# Nanobody design review: tRNA-dihydrouridine synthase B

Target, tRNA-dihydrouridine synthase B from Bacteroidota (possibly a single domain): MVGRASFGTPWIFREIKHYLETGEELPKEPFSWYLDVLKQQINQSVNRLDERRGILHSRRHLAATPLFKGIPDFKSTRIAMLRANTMDELFEIMDGIEEKFGLR

Starting nanobody, numbered sequentially along the chain: QVQLQESGGGLVQAGGSLRLSCTTSGLDLDNANLSWFRQAPGEEREFVGAIIWSSGATDYADSVKGRFTISRDNAKNTFYLQMNSLKTEDTAVYYCAAVDIRRFMLGRPVGYWGQGTQVTVSS

In silico complex, binder last:
Amino acid sequence: MVGRASFGTPWIFREIKHYLETGEELPKEPFSWYLDVLKQQINQSVNRLDERRGILHSRRHLAATPLFKGIPDFKSTRIAMLRANTMDELFEIMDGIEEKFGLR
Amino acid sequence: QVQLQESGGGLVQAGGSLRLSCTTSGLDLDNANLSWFRQAPGEEREFVGAIIWSSGATDYADSVKGRFTISRDNAKNTFYLQMNSLKTEDTAVYYCAAVDIRRFMLGRPVGYWGQGTQVTVSS
Repeated sequence: MVGRASFGTPWIFREIKHYLETGEELPKEPFSWYLDVLKQQINQSVNRLDERRGILHSRRHLAATPLFKGIPDFKSTRIAMLRANTMDELFEIMDGIEEKFGLR
Repeated sequence: QVQLQESGGGLVQAGGSLRLSCTTSGLDLDNANLSWFRQAPGEEREFVGAIIWSSGATDYADSVKGRFTISRDNAKNTFYLQMNSLKTEDTAVYYCAAVDIRRFMLGRPVGYWGQGTQVTVSS
């Protein structure tokens, strides 16, 4: 049986695998679920490299992710995330997104 | 138009190694999830592994972990499946597949498949 906690495996792998296997998409999760997965990826990059390199590495994922598509007036928040230099700074911004933009 | 073409299949002895290639064209690689699947005669198609092109992140089926490695060559628009310690159970037609992650996230998924390459592992 597969499905134990997959370290470093983003949710996108599971969802795309299911789509390729079946032609159907899995049901969507709440916004906070996807945000937590992104935070885990950032944390894993920091642990694998170091905080400086892990944060820099993570910026390309933050810039490329479609997770924030469609949120009005998001540009300044996206820029703030890309400028953060520590995990604490980045996660504080990320944790505020759902309330700031009324995504609940 | 998106095209995927597998190459590198063939006959190999058990315990041996083989590297498959999947050359892509017409695909937005910065947003691509690229996968390998395989299908043995009379069996359902089985996931082998995947790579997110932009990050290099990989995922593997348990049956191949530690033996198979996926990698990419940005200059050639090509990703690879390095298969080591091959077993007769690895005999199958191997397919590459691609999904544009951005379209997937926007609810407009489209999948692309190659035509397959035969791998035969003899004992």

All structures and binding outcomes here are computed predictions, with no measured affinities behind them.

## CDR2 and target Phe13

In the I52L+S55D+T58I variant, predicted recognition of the target was essentially intact. Binder Leu52 kept isoleucine's contact with target Phe13 and added Ser6 and Ile12, while Asp55 and Ile58 only grazed the target. The extra contacts brought no clear benefit, so the starting design remained the running best.

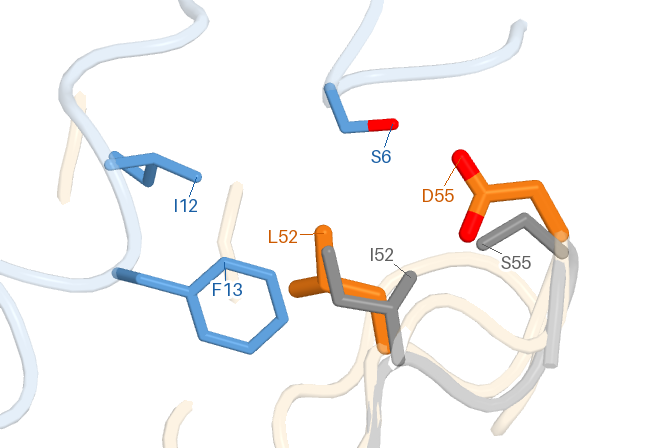
I52L and S55D near target Ser6, Ile12 and Phe13, with old side chains gray, new ones orange and target residues blue. Here and below, any dashes link polar atoms that lie close in one sampled model; the description keeps to bonds found in a majority of the models.

Under A50L+D59Y+G107K, the modelled interaction was strongly disfavoured, and no reliable pose emerged. Binder Ala50 and Asp59 had both rested against target Phe13, and Gly107 had brushed Glu25. Enlarging both neighbours of Phe13 may have crowded its ring.

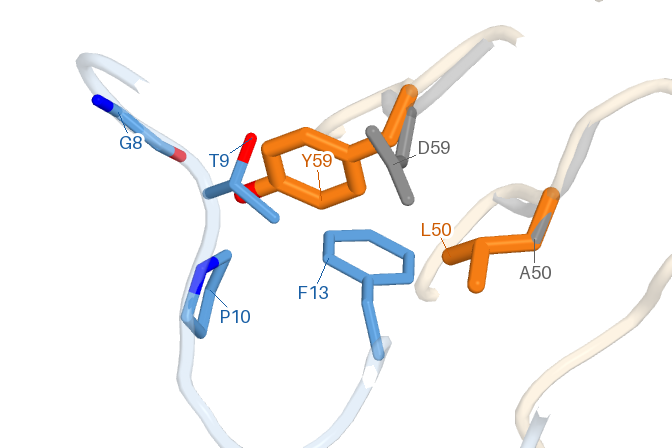
D59Y and A50L overlaid on the earlier pose, near target Pro10 and Phe13.

## CDR1 and CDR3 around target Phe7, Gln41 and Pro66

R102I+M105L+G111A likely made the nanobody a much tighter binder. Its Arg102 had sat near the like charge of target Lys69; in a shifted pose, Ile102 met Gln41 instead. Binder Leu105 extended methionine's contact with target Trp11 to Phe7 and Val37, and Ala111 settled against Tyr19. Binder Phe104 also reached target Leu26, and Leu106 reached Tyr34 and Val37. Relieved repulsion and broader hydrophobic burial plausibly both helped, and this became the running best.

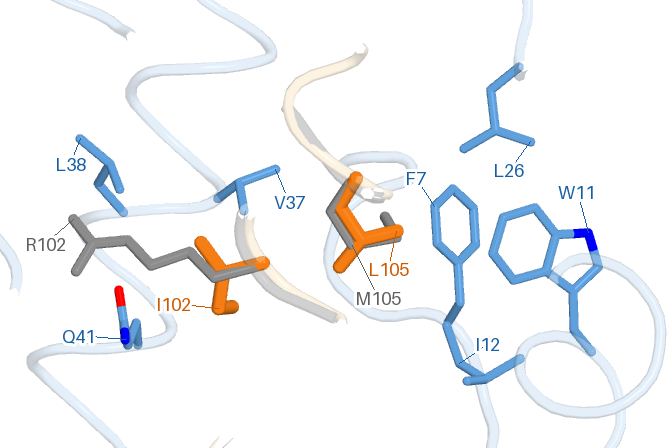
M105L and R102I near target Phe7, Trp11, Val37 and Gln41.

The model suggested that N31W+D59G left affinity higher than before. Binder Asn31 had only skimmed target Gln41 and His61, whereas the broad ring of Trp31 lay against Phe7, Gln41 and Gln44. Binder Ile102 gained target Phe7, and Arg108 hydrogen-bonded to the Pro66 backbone. Gly59 gave up most contact with target Phe13, so the tryptophan seemed the likelier contributor. Both mutations were carried forward.

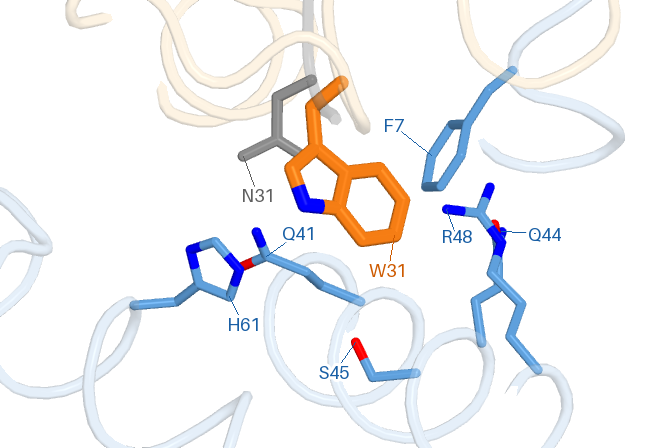
N31W near target Phe7, Gln41, Gln44 and His61.

Next to the running best, I52M+G59A+L105I was predicted to bind far worse. Binder Met52 and Ala59 both contacted target Phe13, but Ile105 lost leucine's contact with Trp11. Binder Leu106 also left target Leu38, Ala111 left Tyr19, and Arg108 lost its hydrogen bond. Branching closer to the backbone at 105 may have unsettled CDR3.

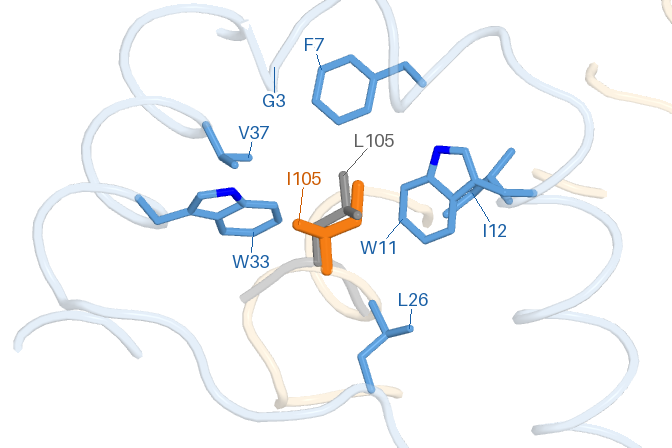
L105I near target Phe7, Trp11, Trp33 and Val37.

In the R103M+L106W+R108F variant, computed recognition was much poorer. Binder Trp106 reached target Thr65 but lost leucine's contacts with Tyr34 and Leu67, perhaps because the ring fitted that hydrophobic patch poorly. Binder Met103 and Phe108 both lay on target Pro66, without Arg108's hydrogen bond. A new backbone bond from binder Pro109 to target Tyr19 did not make up the difference.

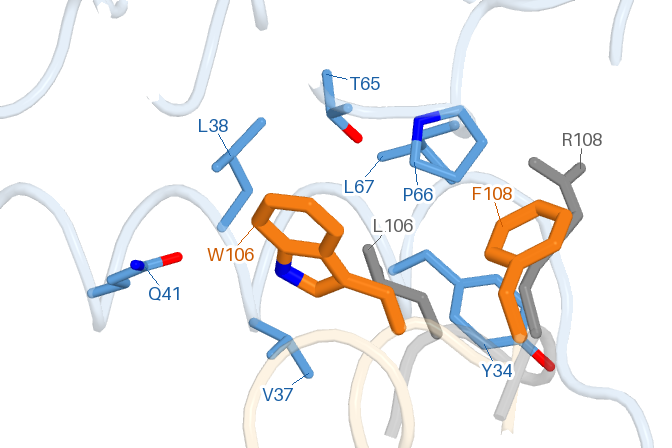
L106W and R108F near target Tyr34, Leu38, Pro66 and Leu67.

Under D28N+N33I+I102R, the predicted interaction was heavily disfavoured, with no dependable pose. Binder Asp28 had hydrogen-bonded to target His61, Asn33 had touched Ile16, and Ile102 had nestled among Phe7, Val37 and Gln41. Returning a charge to that largely nonpolar site was a plausible cost, though the CDR1 mutations could also have mattered.

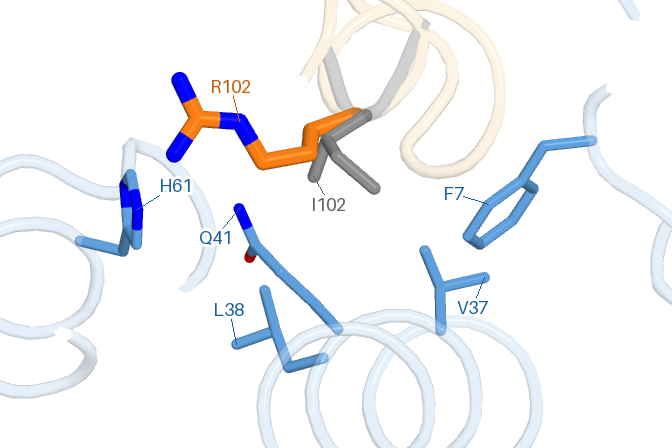
I102R overlaid on the earlier pose, near target Phe7, Val37 and Gln41.

G59D+R103L+R108Y likely made the nanobody a tighter binder. Its restored Asp59 regained target Phe13, Leu103 sat against Pro66 where arginine had only grazed it, and Tyr108 kept that proline contact without the hydrogen bond. Binder Pro109 formed a backbone bond to target Tyr19 as Ala111 drew away. Uncharged side chains may suit the exposed proline ring, which would also point to Trp106 as the earlier liability. This variant became the running best.

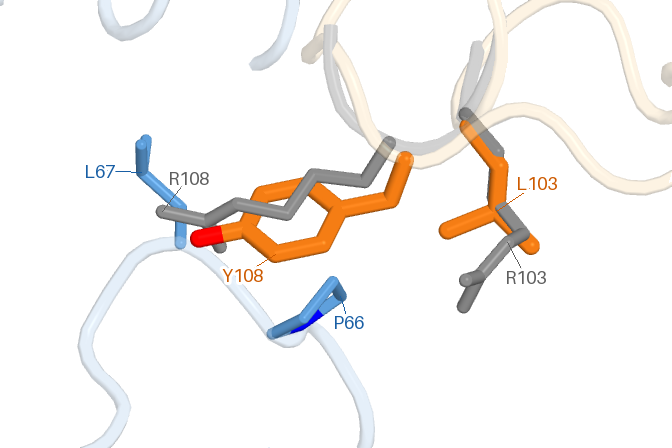
R108Y and R103L near target Pro66 and Leu67.

The model suggested that S35A+Y108N left affinity far lower, and it could not place the binder with confidence. Binder Ser35 had scarcely reached target Leu20, while Tyr108 had covered Pro66. A short, polar asparagine would offer proline less surface, although losing the serine hydroxyl might have disturbed the nanobody itself.

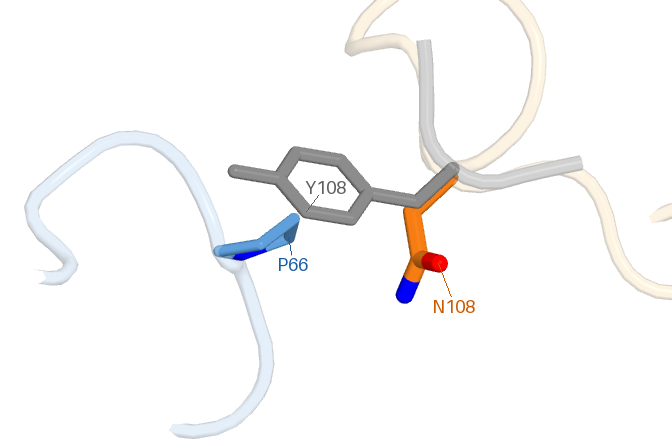
Y108N near target Pro66.

Against the running best, W31N+I102F+L105F was expected to bind much worse. Binder Asn31 gave up tryptophan's packing and its hydrogen bond to target His61, and neighbouring Asp30 lost a salt bridge to Arg48. Binder Phe102 traded target Phe7 for Leu38, while Phe105 traded Trp33 and Val37 for Leu26. The rigid rings apparently could not sit where the aliphatic side chains had.

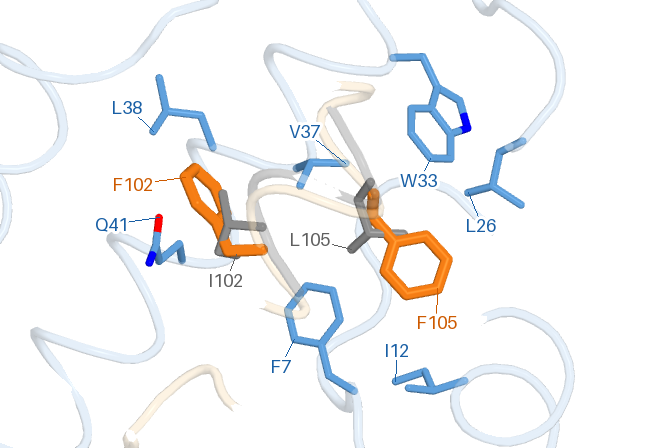
L105F and I102F near target Phe7, Leu26, Trp33 and Val37.

## Around target Ile12, Phe13 and His61

In the W31D+A57R+T58K variant, predicted recognition was poorer. Binder Asp31 hydrogen-bonded to target Gln41 and His61, but both it and Ile102 lacked the earlier contact with Phe7. Binder Arg57 kept target Phe13 and added Thr9, while Lys58 stayed peripheral. Polar bonds seemed an inadequate substitute for tryptophan's surface.

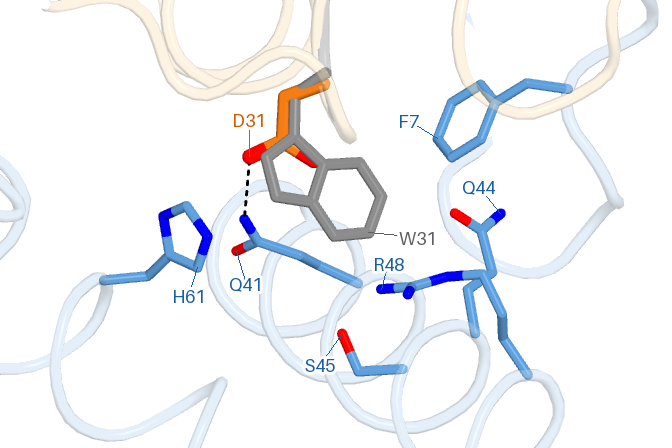
W31D near target Phe7, Gln41, Gln44 and His61.

Under S35L+I101W+A111T, the computed interaction was disfavoured. Binder Leu35 and Thr111 made firmer contact with target Leu20, and Trp101 retained Ile12. However, binder Ala97 lost target Leu20, Phe37 lost Glu21, and Val99 lost Tyr19. The added bulk may have nudged this helix away from its existing partners.

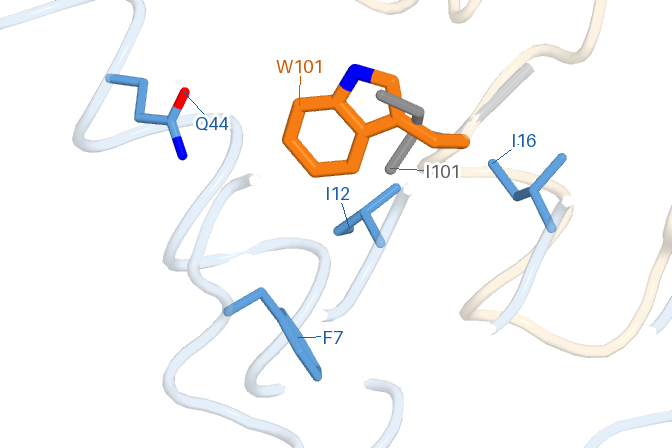
I101W near target Phe7, Ile12 and Ile16.

D28T+A57Y likely made the nanobody a looser binder. Its Thr28 had no stable partner, whereas Asp28 had formed a salt bridge with target Arg60. Binder Tyr57 touched only target Phe13, as alanine had, so the lost charge pair was the more apparent explanation.

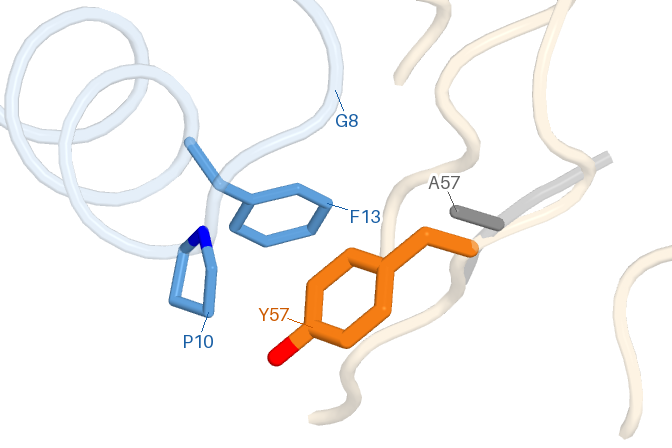
A57Y near target Gly8, Pro10 and Phe13.

The model suggested that I52F+F104Y+Y108R left affinity much lower, with no trustworthy pose. Binder Phe104 had been surrounded by target Ile12, Glu15, Ile16, Tyr19 and Leu26, where an added hydroxyl might be hard to accommodate. Binder Phe52 could also have crowded target Gly8 and Phe13, and Arg108 removed the ring beside Pro66.

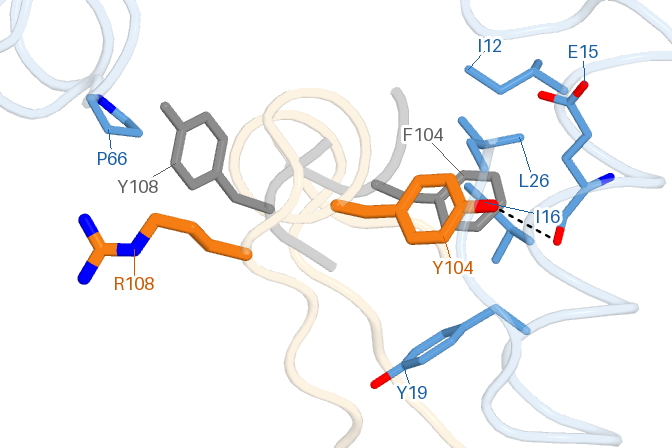
F104Y and Y108R near target Ile12, Ile16, Tyr19 and Pro66.

Compared with the running best, I52G+I101L was predicted to bind worse. Binder Gly52 lost target Gly8 and most contact with Phe13, and Leu101 moved from Ile12 to Phe7. Binder Trp53 picked up target Phe7 and Gln44, but Trp31 lost Gln44 and Phe104 lost Ile12. This repacking probably failed to replace what the two isoleucines had supplied.

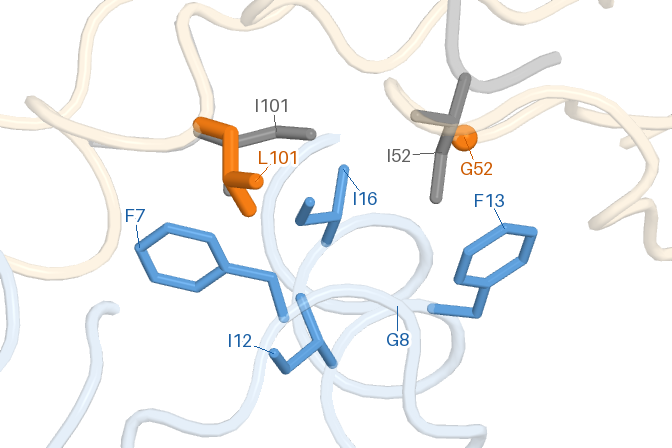
I101L and I52G near target Phe7, Gly8, Ile12 and Phe13.

## CDR3 and the target's Val37 patch

In the I101F+I102L+G107K variant, modelled recognition was far poorer. Binder Phe101 added target Ile16, and Lys107 reached Lys28 and Tyr34, but Leu102 left Phe7, Val37 and Gln41 for Leu38 and His61. Misplaced packing at 102 and two neighbouring lysines could each have contributed.

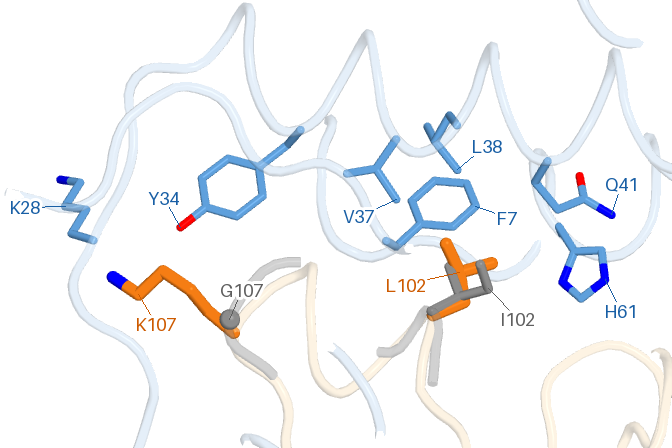
I102L and G107K near target Phe7, Lys28, Tyr34 and Val37.

Under D59L+L105D+Y108F, the predicted interaction was sharply disfavoured, and the pose was uncertain. Binder Leu105 had been enclosed by target Phe7, Trp11, Ile12, Trp33 and Val37. Burying a carboxylate there would probably cost more than the changes beside target Phe13 and Pro66.

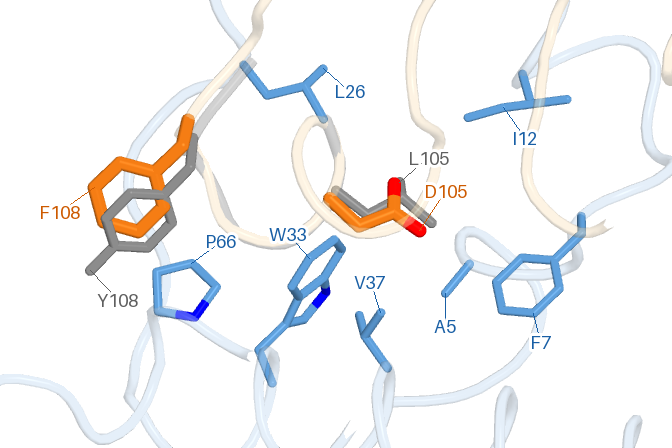
L105D and Y108F overlaid on the earlier pose, near target Phe7, Trp33, Val37 and Pro66.

W31S+I102L+Y108R likely made the nanobody a far looser binder. Its Ser31 made no lasting contact, and Leu102 kept only target Gln41. Binder Asp30 lost its salt bridge, and Leu105 lost target Trp33. Binder Arg108 recovered the bond to the target's Pro66 backbone, but that apparently could not offset the packing lost around Phe7.

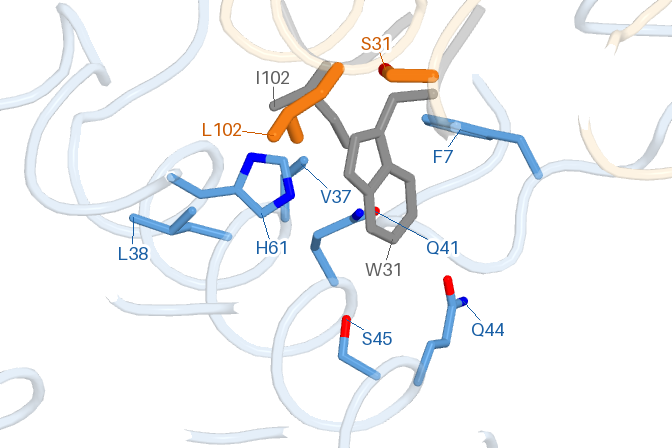
I102L and W31S near target Phe7, Val37, Gln41 and Gln44.

## What the target wants from a binder

The best design overall came from the G59D+R103L+R108Y variant and differed from the start by N31W+R102I+R103L+M105L+R108Y+G111A. It was predicted to bind far better than the start, with a confidently modelled interface.

Final sequence: QVQLQESGGGLVQAGGSLRLSCTTSGLDLDWANLSWFRQAPGEEREFVGAIIWSSGATDYADSVKGRFTISRDNAKNTFYLQMNSLKTEDTAVYYCAAVDIILFLLGYPVAYWGQGTQVTVSS

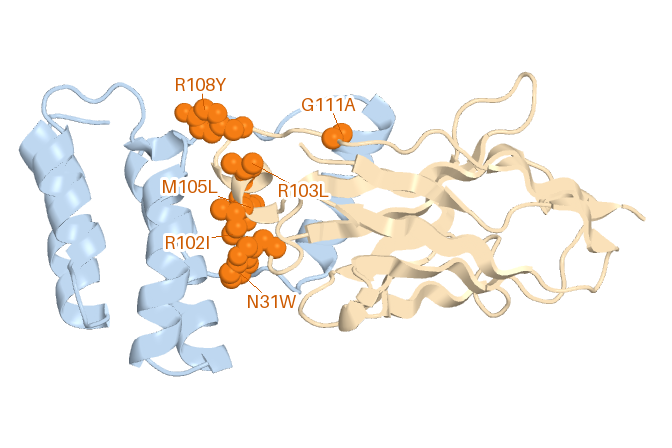
The final complex, with the target pale blue, the binder pale orange and side chains that differ from the start as orange spheres.

The predictions favoured a closely fitted hydrophobic CDR3, although mutations always came in groups and individual preferences remain inferences. Binder Ile102 and Leu105 covered target Phe7 and Val37, with Leu105 also reaching Trp11 and Trp33. Binder Phe104 lay among target Ile12, Ile16 and Tyr19, Leu106 met Tyr34 and Leu38, and Leu103 and Tyr108 covered Pro66.

In CDR1, they favoured a large aromatic at 31, against target Phe7, Gln41 and Gln44, with acidic residues at 28 and 30 facing Arg60 and Arg48. Target Phe13 was well served by binder Ala50, Ile52, Ala57 and Asp59, and Leu20 by Phe37, Ala97, Val99 and Trp113.

The predictions argued against charge at binder positions 102 and 105, small polar residues at 31, lysine at 107, and extra bulk at 106 or around target Phe13 and Leu20. Shape appeared to matter as much as hydrophobicity, since even swaps between leucine and isoleucine at 102 or 105 accompanied large predicted losses.